# Side-chain replacements in a nanobody against a thioesterase

A helical leucine, its nonpolar side chain open to a binding partner, marks this site on a thioesterase from Mycobacteriales. Charged and polar residues lie nearby, along with a largely hydrophobic strand. The binder is a nanobody (VHH). All structures and binding effects described here are computed predictions, not measurements.

Target sequence: MSESSPETPSTTDDGLPDGGFAFDAHVVVRWSDMDAFGHINHARMVTLMEEARIQWLLSAGEEYAPLIKSAMIVHVDIRYQSQLRHDDSPLHVGMWIVGNRSVDFTIGYEIRSAQAAPDSKPACVARTQMAVVDIEAHTLRRLTDHEKVLLRQWSRTR

Starting nanobody: EVQLVESGGGLVKPGGSLRLSCAASGFTFSDYWMAWFRQAPGKEREFVSAITPGGGTRYADSVKGRFTISRDNAKNSLYLQMNSLRAEDTAVYYCAAIRYSSGGHLQMYWGQGTLVTVSS

Predicted starting complex, target first:
Amino acid sequence: MSESSPETPSTTDDGLPDGGFAFDAHVVVRWSDMDAFGHINHARMVTLMEEARIQWLLSAGEEYAPLIKSAMIVHVDIRYQSQLRHDDSPLHVGMWIVGNRSVDFTIGYEIRSAQAAPDSKPACVARTQMAVVDIEAHTLRRLTDHEKVLLRQWSRTR
Amino acid sequence: EVQLVESGGGLVKPGGSLRLSCAASGFTFSDYWMAWFRQAPGKEREFVSAITPGGGTRYADSVKGRFTISRDNAKNSLYLQMNSLRAEDTAVYYCAAIRYSSGGHLQMYWGQGTLVTVSS
Repeated sequence: MSESSPETPSTTDDGLPDGGFAFDAHVVVRWSDMDAFGHINHARMVTLMEEARIQWLLSAGEEYAPLIKSAMIVHVDIRYQSQLRHDDSPLHVGMWIVGNRSVDFTIGYEIRSAQAAPDSKPACVARTQMAVVDIEAHTLRRLTDHEKVLLRQWSRTR
Repeated sequence: EVQLVESGGGLVKPGGSLRLSCAASGFTFSDYWMAWFRQAPGKEREFVSAITPGGGTRYADSVKGRFTISRDNAKNSLYLQMNSLRAEDTAVYYCAAIRYSSGGHLQMYWGQGTLVTVSS
């Protein structure tokens, strides 16, 4: 049964159950993000995801900063399942680490209207592949064992 | 060429107030997330507060309700109003500017910091 209100069950202040997203961002949508049909432009969604990642960076401890600053987007995959509009602001962007390889990691996203129930079908589902780079040398570098531990700490959501 | 210069730190008694300022130059200030971080002696630098280009604000739980971040895009300035200061707020406070470049790299610039000491 849900919590004492008609809202969804919650183990955090955002209403999501334990074992949900590793990070919950709340991203304000601007009128300039709309297309001619009054929906969030599909390309602008990438910029809103970028804002969510910055919110995550700001919440991360100092030991995460070198990894996040070493990351470069090399692939974006977005599935649009329903339309979002200005009235859906601020968007709830649930994020987690899907996994990693030796030189990259993948961030997962579920994007919902501010009014959507936490267990509802997300309006967008996305992935970003983040290559780990040595910025000075402009080359890929391997994740350290410590960085892999940090990524696993944020990979408990599927 | 990018410069962030903090000011307004000092010695204050518990329960007192200070206002920090950060003067920015060398970049388009209005495009950046601006943030305050702090580092106490012997501790890692930690997030304090941030303000988006559009004015949305965020606060660490430890400062929520006591600190207020603001920005003045016309003056290229970031502010932190700190009220009800506690000994635990003693730290060097750093201004930071954050955005993603068009190449997908995170750009983050730091100031030199200003010392805040809260002591009876």

Residues are numbered sequentially along each chain, not by an antibody scheme. The leucine is target Leu58, and the nanobody surrounds it with Trp33 of the CDR1 loop, Phe37 and Phe47 of the framework, and Ile98 of CDR3. The starting design serves as the first lead.

1. Arginine in place of Tyr100, in CDR3, gives a large predicted loss. The tyrosine lies against target Glu50 and Ile54 and hydrogen-bonds to target Arg53, whereas the mutant cannot be placed reliably on the target. Arginine might seem a good partner for Glu50, but it removes the aromatic ring and would bring a positive charge near Arg53. Either could contribute to the loss, and Tyr100 stays.

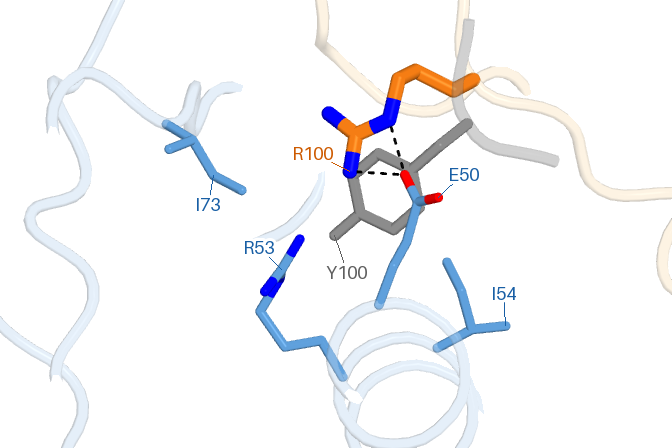
Arginine (orange) in place of Tyr100 (gray), with target Glu50, Arg53, Ile54 and Ile73 in blue. Each close-up shows one of several predicted models, with close polar atoms joined by dashes; the text counts only contacts that most of the models share.

2. This mutant has serine in place of Gly54 and glutamate in place of Arg58 in CDR2, with proline in place of Gly103 and phenylalanine in place of His105 in CDR3. It comes out behind in the prediction and is dropped. In the current lead, Arg58 hydrogen-bonds to target Gln55, His105 rests on target Met72 and Ile135, Gly103 grazes Met72, and Gly54 has no consistent partner. No dependable binding arrangement emerges for the mutant, and no single replacement can be blamed.

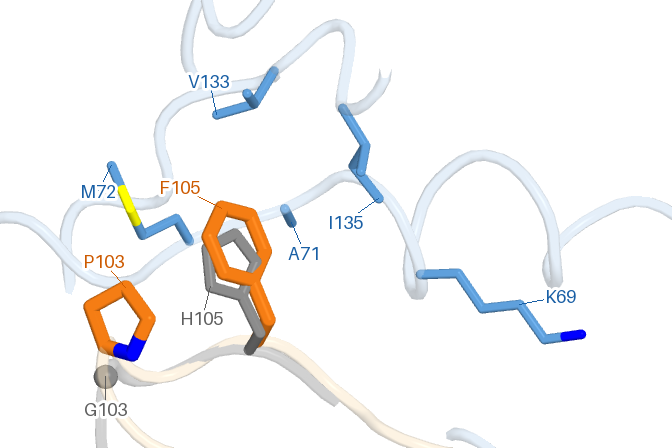
Phenylalanine in place of His105 and proline in place of Gly103, with target Lys69, Ala71, Met72, Val133 and Ile135.

3. Tyrosine in place of Arg58 brings a predicted gain. Both side chains lie against target Gln55 and hydrogen-bond to it, so the contacts alone do not explain the difference. A neutral, less flexible side chain may suit this helix surface better than a long, charged one. The mutant becomes the current lead.

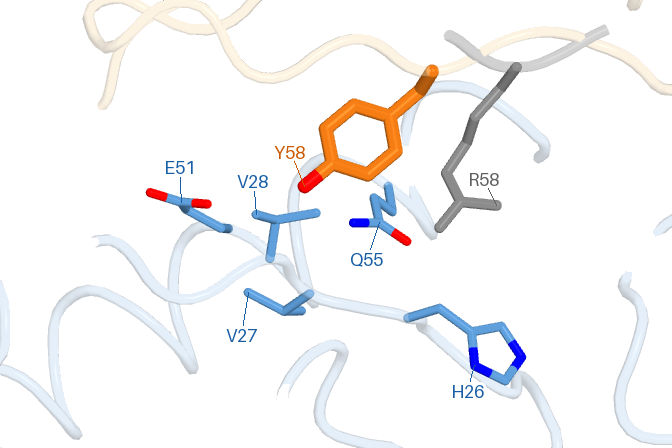
Tyrosine in place of Arg58, with target His26, Val27, Val28, Glu51 and Gln55.

4. With glutamate in place of Thr52, tyrosine in place of Gly104, valine in place of His105 and aspartate in place of Met108, the nanobody is expected to be a much weaker binder. In the lead, CDR3 Gly104 makes a main-chain hydrogen bond with target Ile73, and His105 meets target Met72. Thr52 only brushes target Glu51, as Met108 does target Leu57 and Lys69. A bulky residue at 104 could disturb the backbone pairing, and Glu52 could repel Glu51, but the mutant's placement is too uncertain to tell. The set is discarded.

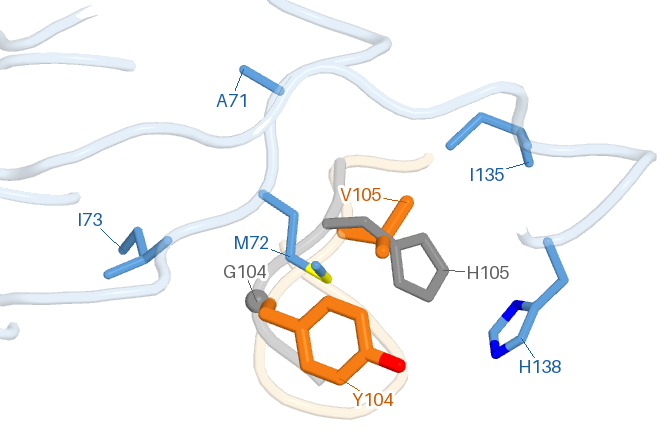
Valine in place of His105 and tyrosine in place of Gly104, with target Ala71, Met72, Ile73, Ile135 and His138.

5. Asparagine in place of Met108, late in CDR3, produces a predicted loss. Methionine lightly touches target Leu57 and Lys69, while asparagine settles against Lys69 alone. A short, neutral amide may be a poor exchange here, giving up nonpolar surface without offering the lysine an opposite charge. The lead keeps its methionine.

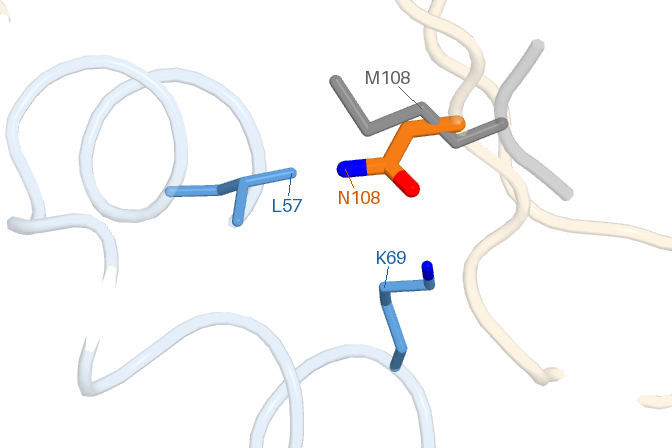
Asparagine in place of Met108, with target Leu57 and Lys69.

6. Glutamine in place of His105 leaves the prediction essentially unchanged. Glutamine rests on target Met72 just as histidine does, which suggests that the ring is not needed for this contact. Binder Tyr58 also picks up a hydrogen bond to the backbone of target Val28, without evident net benefit. The replacement is not carried forward.

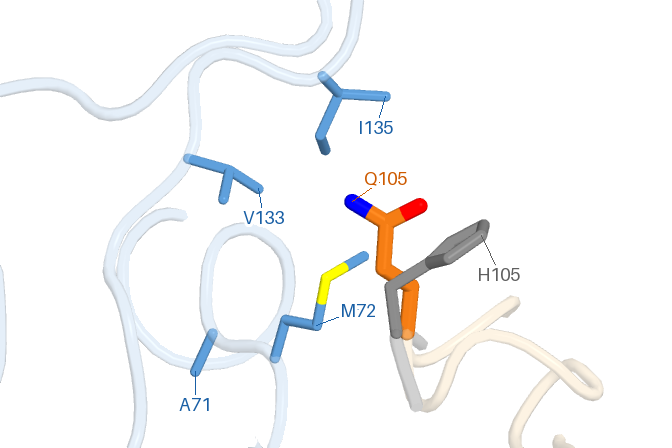
Glutamine in place of His105, with target Ala71, Met72, Val133 and Ile135.

7. Asparagine in place of Thr52, in CDR2, comes out ahead in the prediction. Where threonine hardly reaches target Glu51, asparagine forms a hydrogen bond with it. The amide carries its donor farther from the backbone than the threonine hydroxyl does, which probably brings the carboxylate within range. Asn52 joins Tyr58 in the current lead.

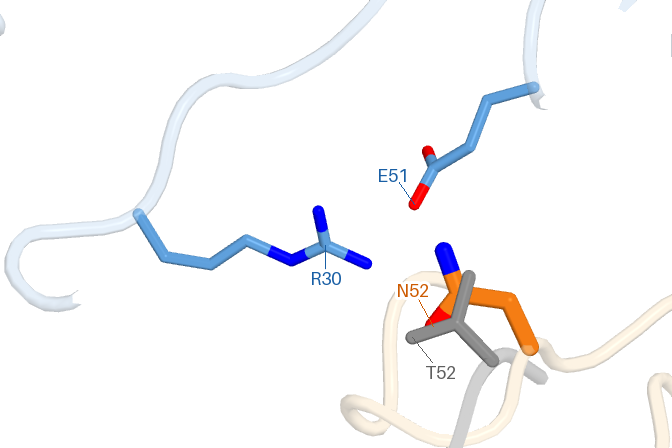
Asparagine in place of Thr52, with target Arg30 and Glu51.

8. Aspartate in place of Tyr100 causes a large predicted loss. The contact with target Ile54 and the hydrogen bond to target Arg53 disappear, and the new carboxylate sits against the similarly charged target Glu50. The nanobody shifts: its Gly103 takes over from Gly104 in pairing with target Ile73, and its Leu106 meets Ile54. Since both a positive and a negative replacement fare badly, this position appears to need the bulk and neutral polarity of tyrosine, which is retained.

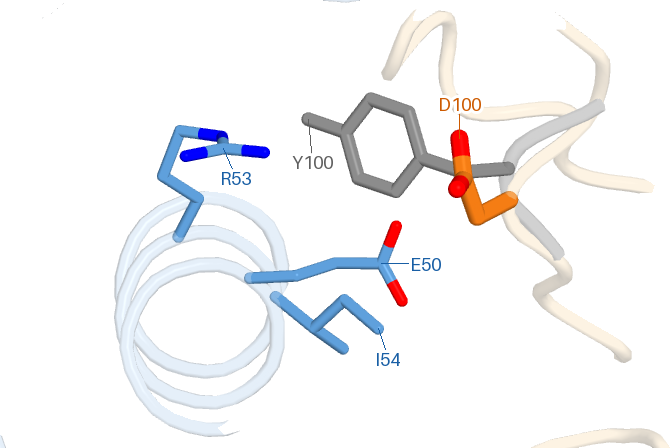
Aspartate in place of Tyr100, with target Glu50, Arg53 and Ile54.

9. With methionine in place of His105, the nanobody is expected to be a stronger binder. Histidine in the current lead touches target Met72 and Ile135. Methionine keeps Met72, leaves Ile135, and extends across target Ser70, Ala71 and Val133. A flexible, nonpolar chain plausibly fits this mostly hydrophobic patch better than polar histidine or glutamine. Met105 is carried forward.

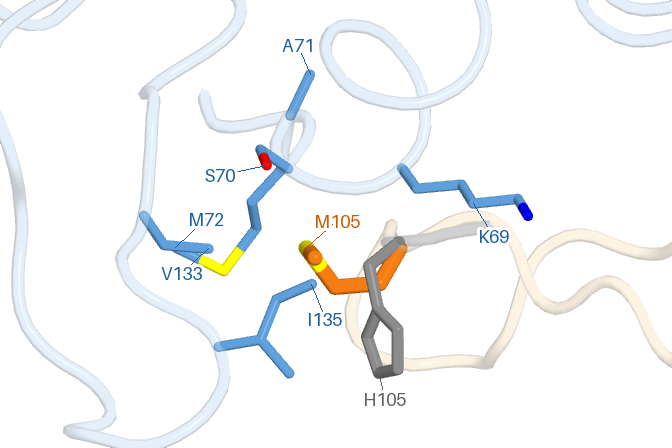
Methionine in place of His105, with target Lys69, Ser70, Ala71, Met72, Val133 and Ile135.

10. Aspartate in place of Met108, now on its own, comes out level with the current lead in the prediction. It preserves the contact with target Lys69 and adds a salt bridge, while binder Glu44 no longer lies near the like charge of target Glu62. The ion pair may just repay the lost nonpolar surface, which would explain why aspartate is tolerated where asparagine is not. The lead is unchanged.

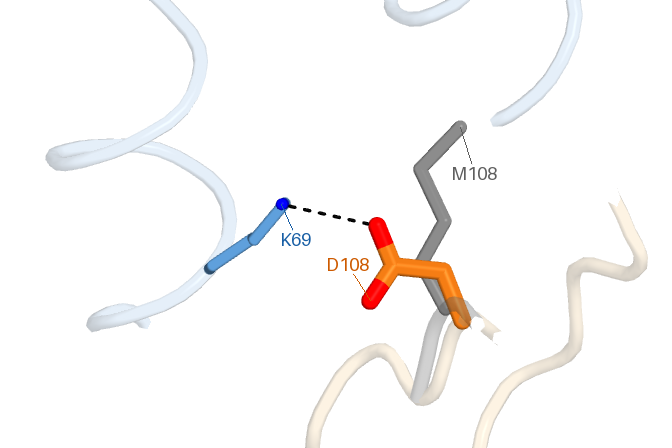
Aspartate in place of Met108, with target Lys69.

11. Threonine in place of Asn52, serine in place of Gly54, alanine in place of Gly103 and histidine in place of Met105 together give a predicted loss. Position 52 loses its hydrogen bond to target Glu51, and position 105 returns to touching target Met72 and Ile135. Ser54 meets target Arg30 more fully than glycine does, but Ala103 only skims Met72, and the backbone bond between Gly104 and target Ile73 is gone. Undoing two earlier gains is a likely cause, although the effects cannot be separated. The mutant is set aside.

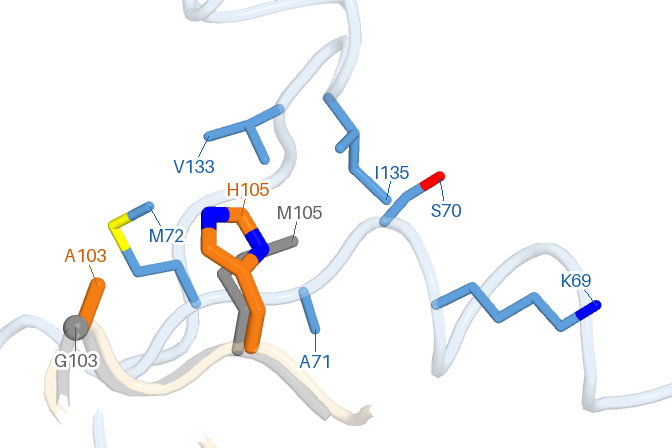
Histidine in place of Met105 and alanine in place of Gly103, with target Lys69, Ser70, Ala71, Met72, Val133 and Ile135.

12. Threonine in place of Pro53, aspartate in place of Gly56, asparagine in place of Ser101 and aspartate in place of Met108 together give a predicted gain. Of the original residues, only Met108 has a lasting target contact. In CDR2, Asp56 now rests on target Val28 and forms a salt bridge with target Arg30, despite lying near the negative target Glu51. Thr53 grazes Glu51, and binder Asn52 gains a hydrogen bond to Arg30. In CDR3, Asn101 finds no steady partner, and Asp108 pairs with target Lys69. Because Asp108 alone makes little difference, the bonds around Arg30 are a plausible explanation, but no mutant isolates them. All four replacements enter the current lead.

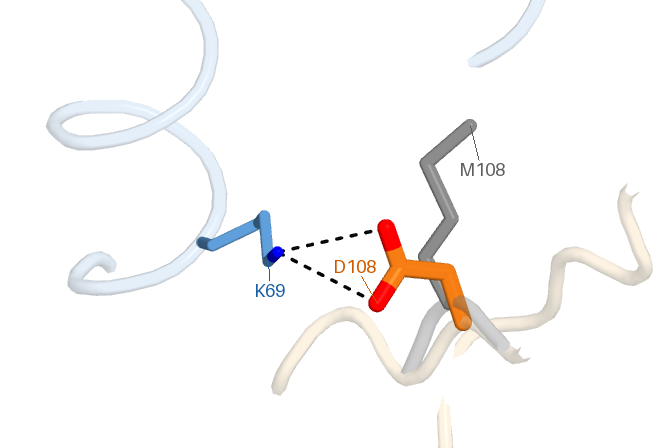
Aspartate in place of Met108, shown beside target Lys69.

13. Glutamate in place of Gln107, in CDR3, makes no appreciable predicted difference. Neither side chain holds a contact with the target, so the added charge apparently has nothing to act on. Gln107 stays.

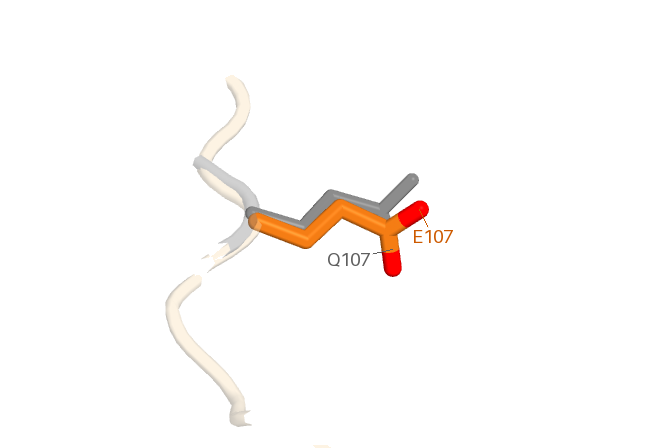
Glutamate in place of Gln107, with no target residue near enough to draw.

14. Phenylalanine in place of Tyr32, in CDR1, is neutral in the prediction. Neither ring engages the target consistently, so the hydroxyl seems dispensable. In the framework, Arg45 comes against target Glu62 and Glu44 is no longer close to it, with no net effect. The lead keeps Tyr32.

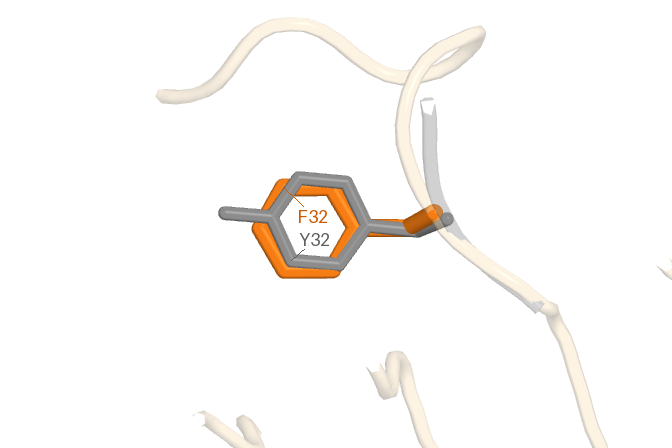
Phenylalanine in place of Tyr32, with no target residue within drawing range.

15. Tyrosine in place of Trp33, in CDR1, comes out behind in the prediction. Tryptophan spans target Glu51, Ile54, Gln55 and Leu58, whereas tyrosine no longer reaches Gln55. Binder Glu44 also comes into contact with target Glu62. The smaller ring probably covers the helix face less completely than the indole, and Trp33 is kept.

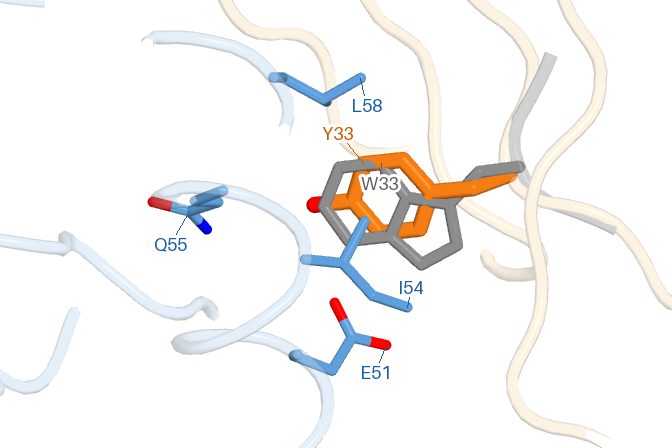
Tyrosine in place of Trp33, with target Glu51, Ile54, Gln55 and Leu58.

16. With leucine in place of Tyr58, the nanobody is expected to bind about as well as the current lead. Leucine still lies against target Gln55 but cannot hydrogen-bond through its side chain. Arginine makes that bond and yet trails tyrosine, so uncharged packing appears to matter more here than the bond itself. Tyr58 remains.

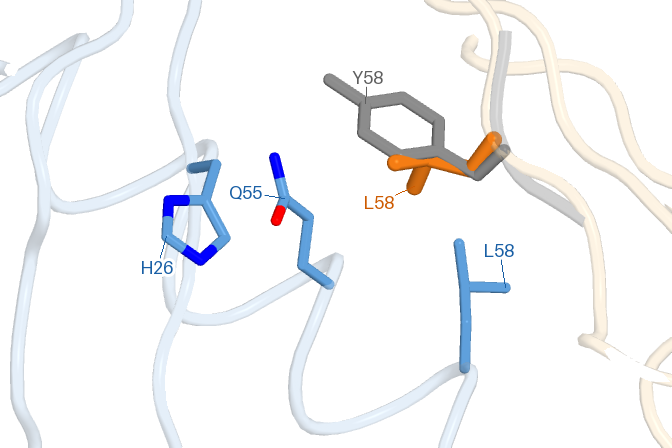
Leucine in place of binder Tyr58, with target His26, Gln55 and Leu58.

The best design overall is mutant 12, which differs from the start by Asn52, Thr53, Asp56, Tyr58, Asn101, Met105 and Asp108. It comes out far ahead of the starting nanobody in the prediction, and its interface is modelled with confidence.

Final nanobody: EVQLVESGGGLVKPGGSLRLSCAASGFTFSDYWMAWFRQAPGKEREFVSAINTGGDTYYADSVKGRFTISRDNAKNSLYLQMNSLRAEDTAVYYCAAIRYNSGGMLQDYWGQGTLVTVSS

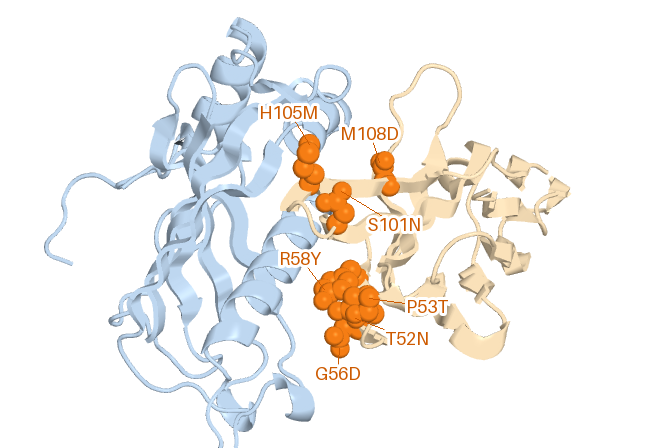
The final complex, with the target in pale blue, the nanobody in pale orange and the side chains that differ from the start as orange spheres.

Against this target, the predictions favor large aromatic side chains on the helix: tryptophan at binder position 33, backed by Phe37 and Phe47 around target Leu58, and tyrosine at 100 against target Glu50, Arg53 and Ile54. Along the strand they favor flexible, nonpolar methionine at 105, beside a Gly104 that pairs with the backbone of target Ile73 and a Leu106 that lies on target Leu57, Ile68 and Lys69. In CDR2 they favor asparagine at 52 to reach target Glu51, and an uncharged packing residue, tyrosine or leucine, at 58. Aspartates at 56 and 108 complement target Arg30 and Lys69, although the first is tested only in combination and the second is neutral alone. The predictions argue against either charge at 100, a smaller ring at 33, asparagine at 108 and, more tentatively, combined replacements that disturb the glycines at 103 and 104.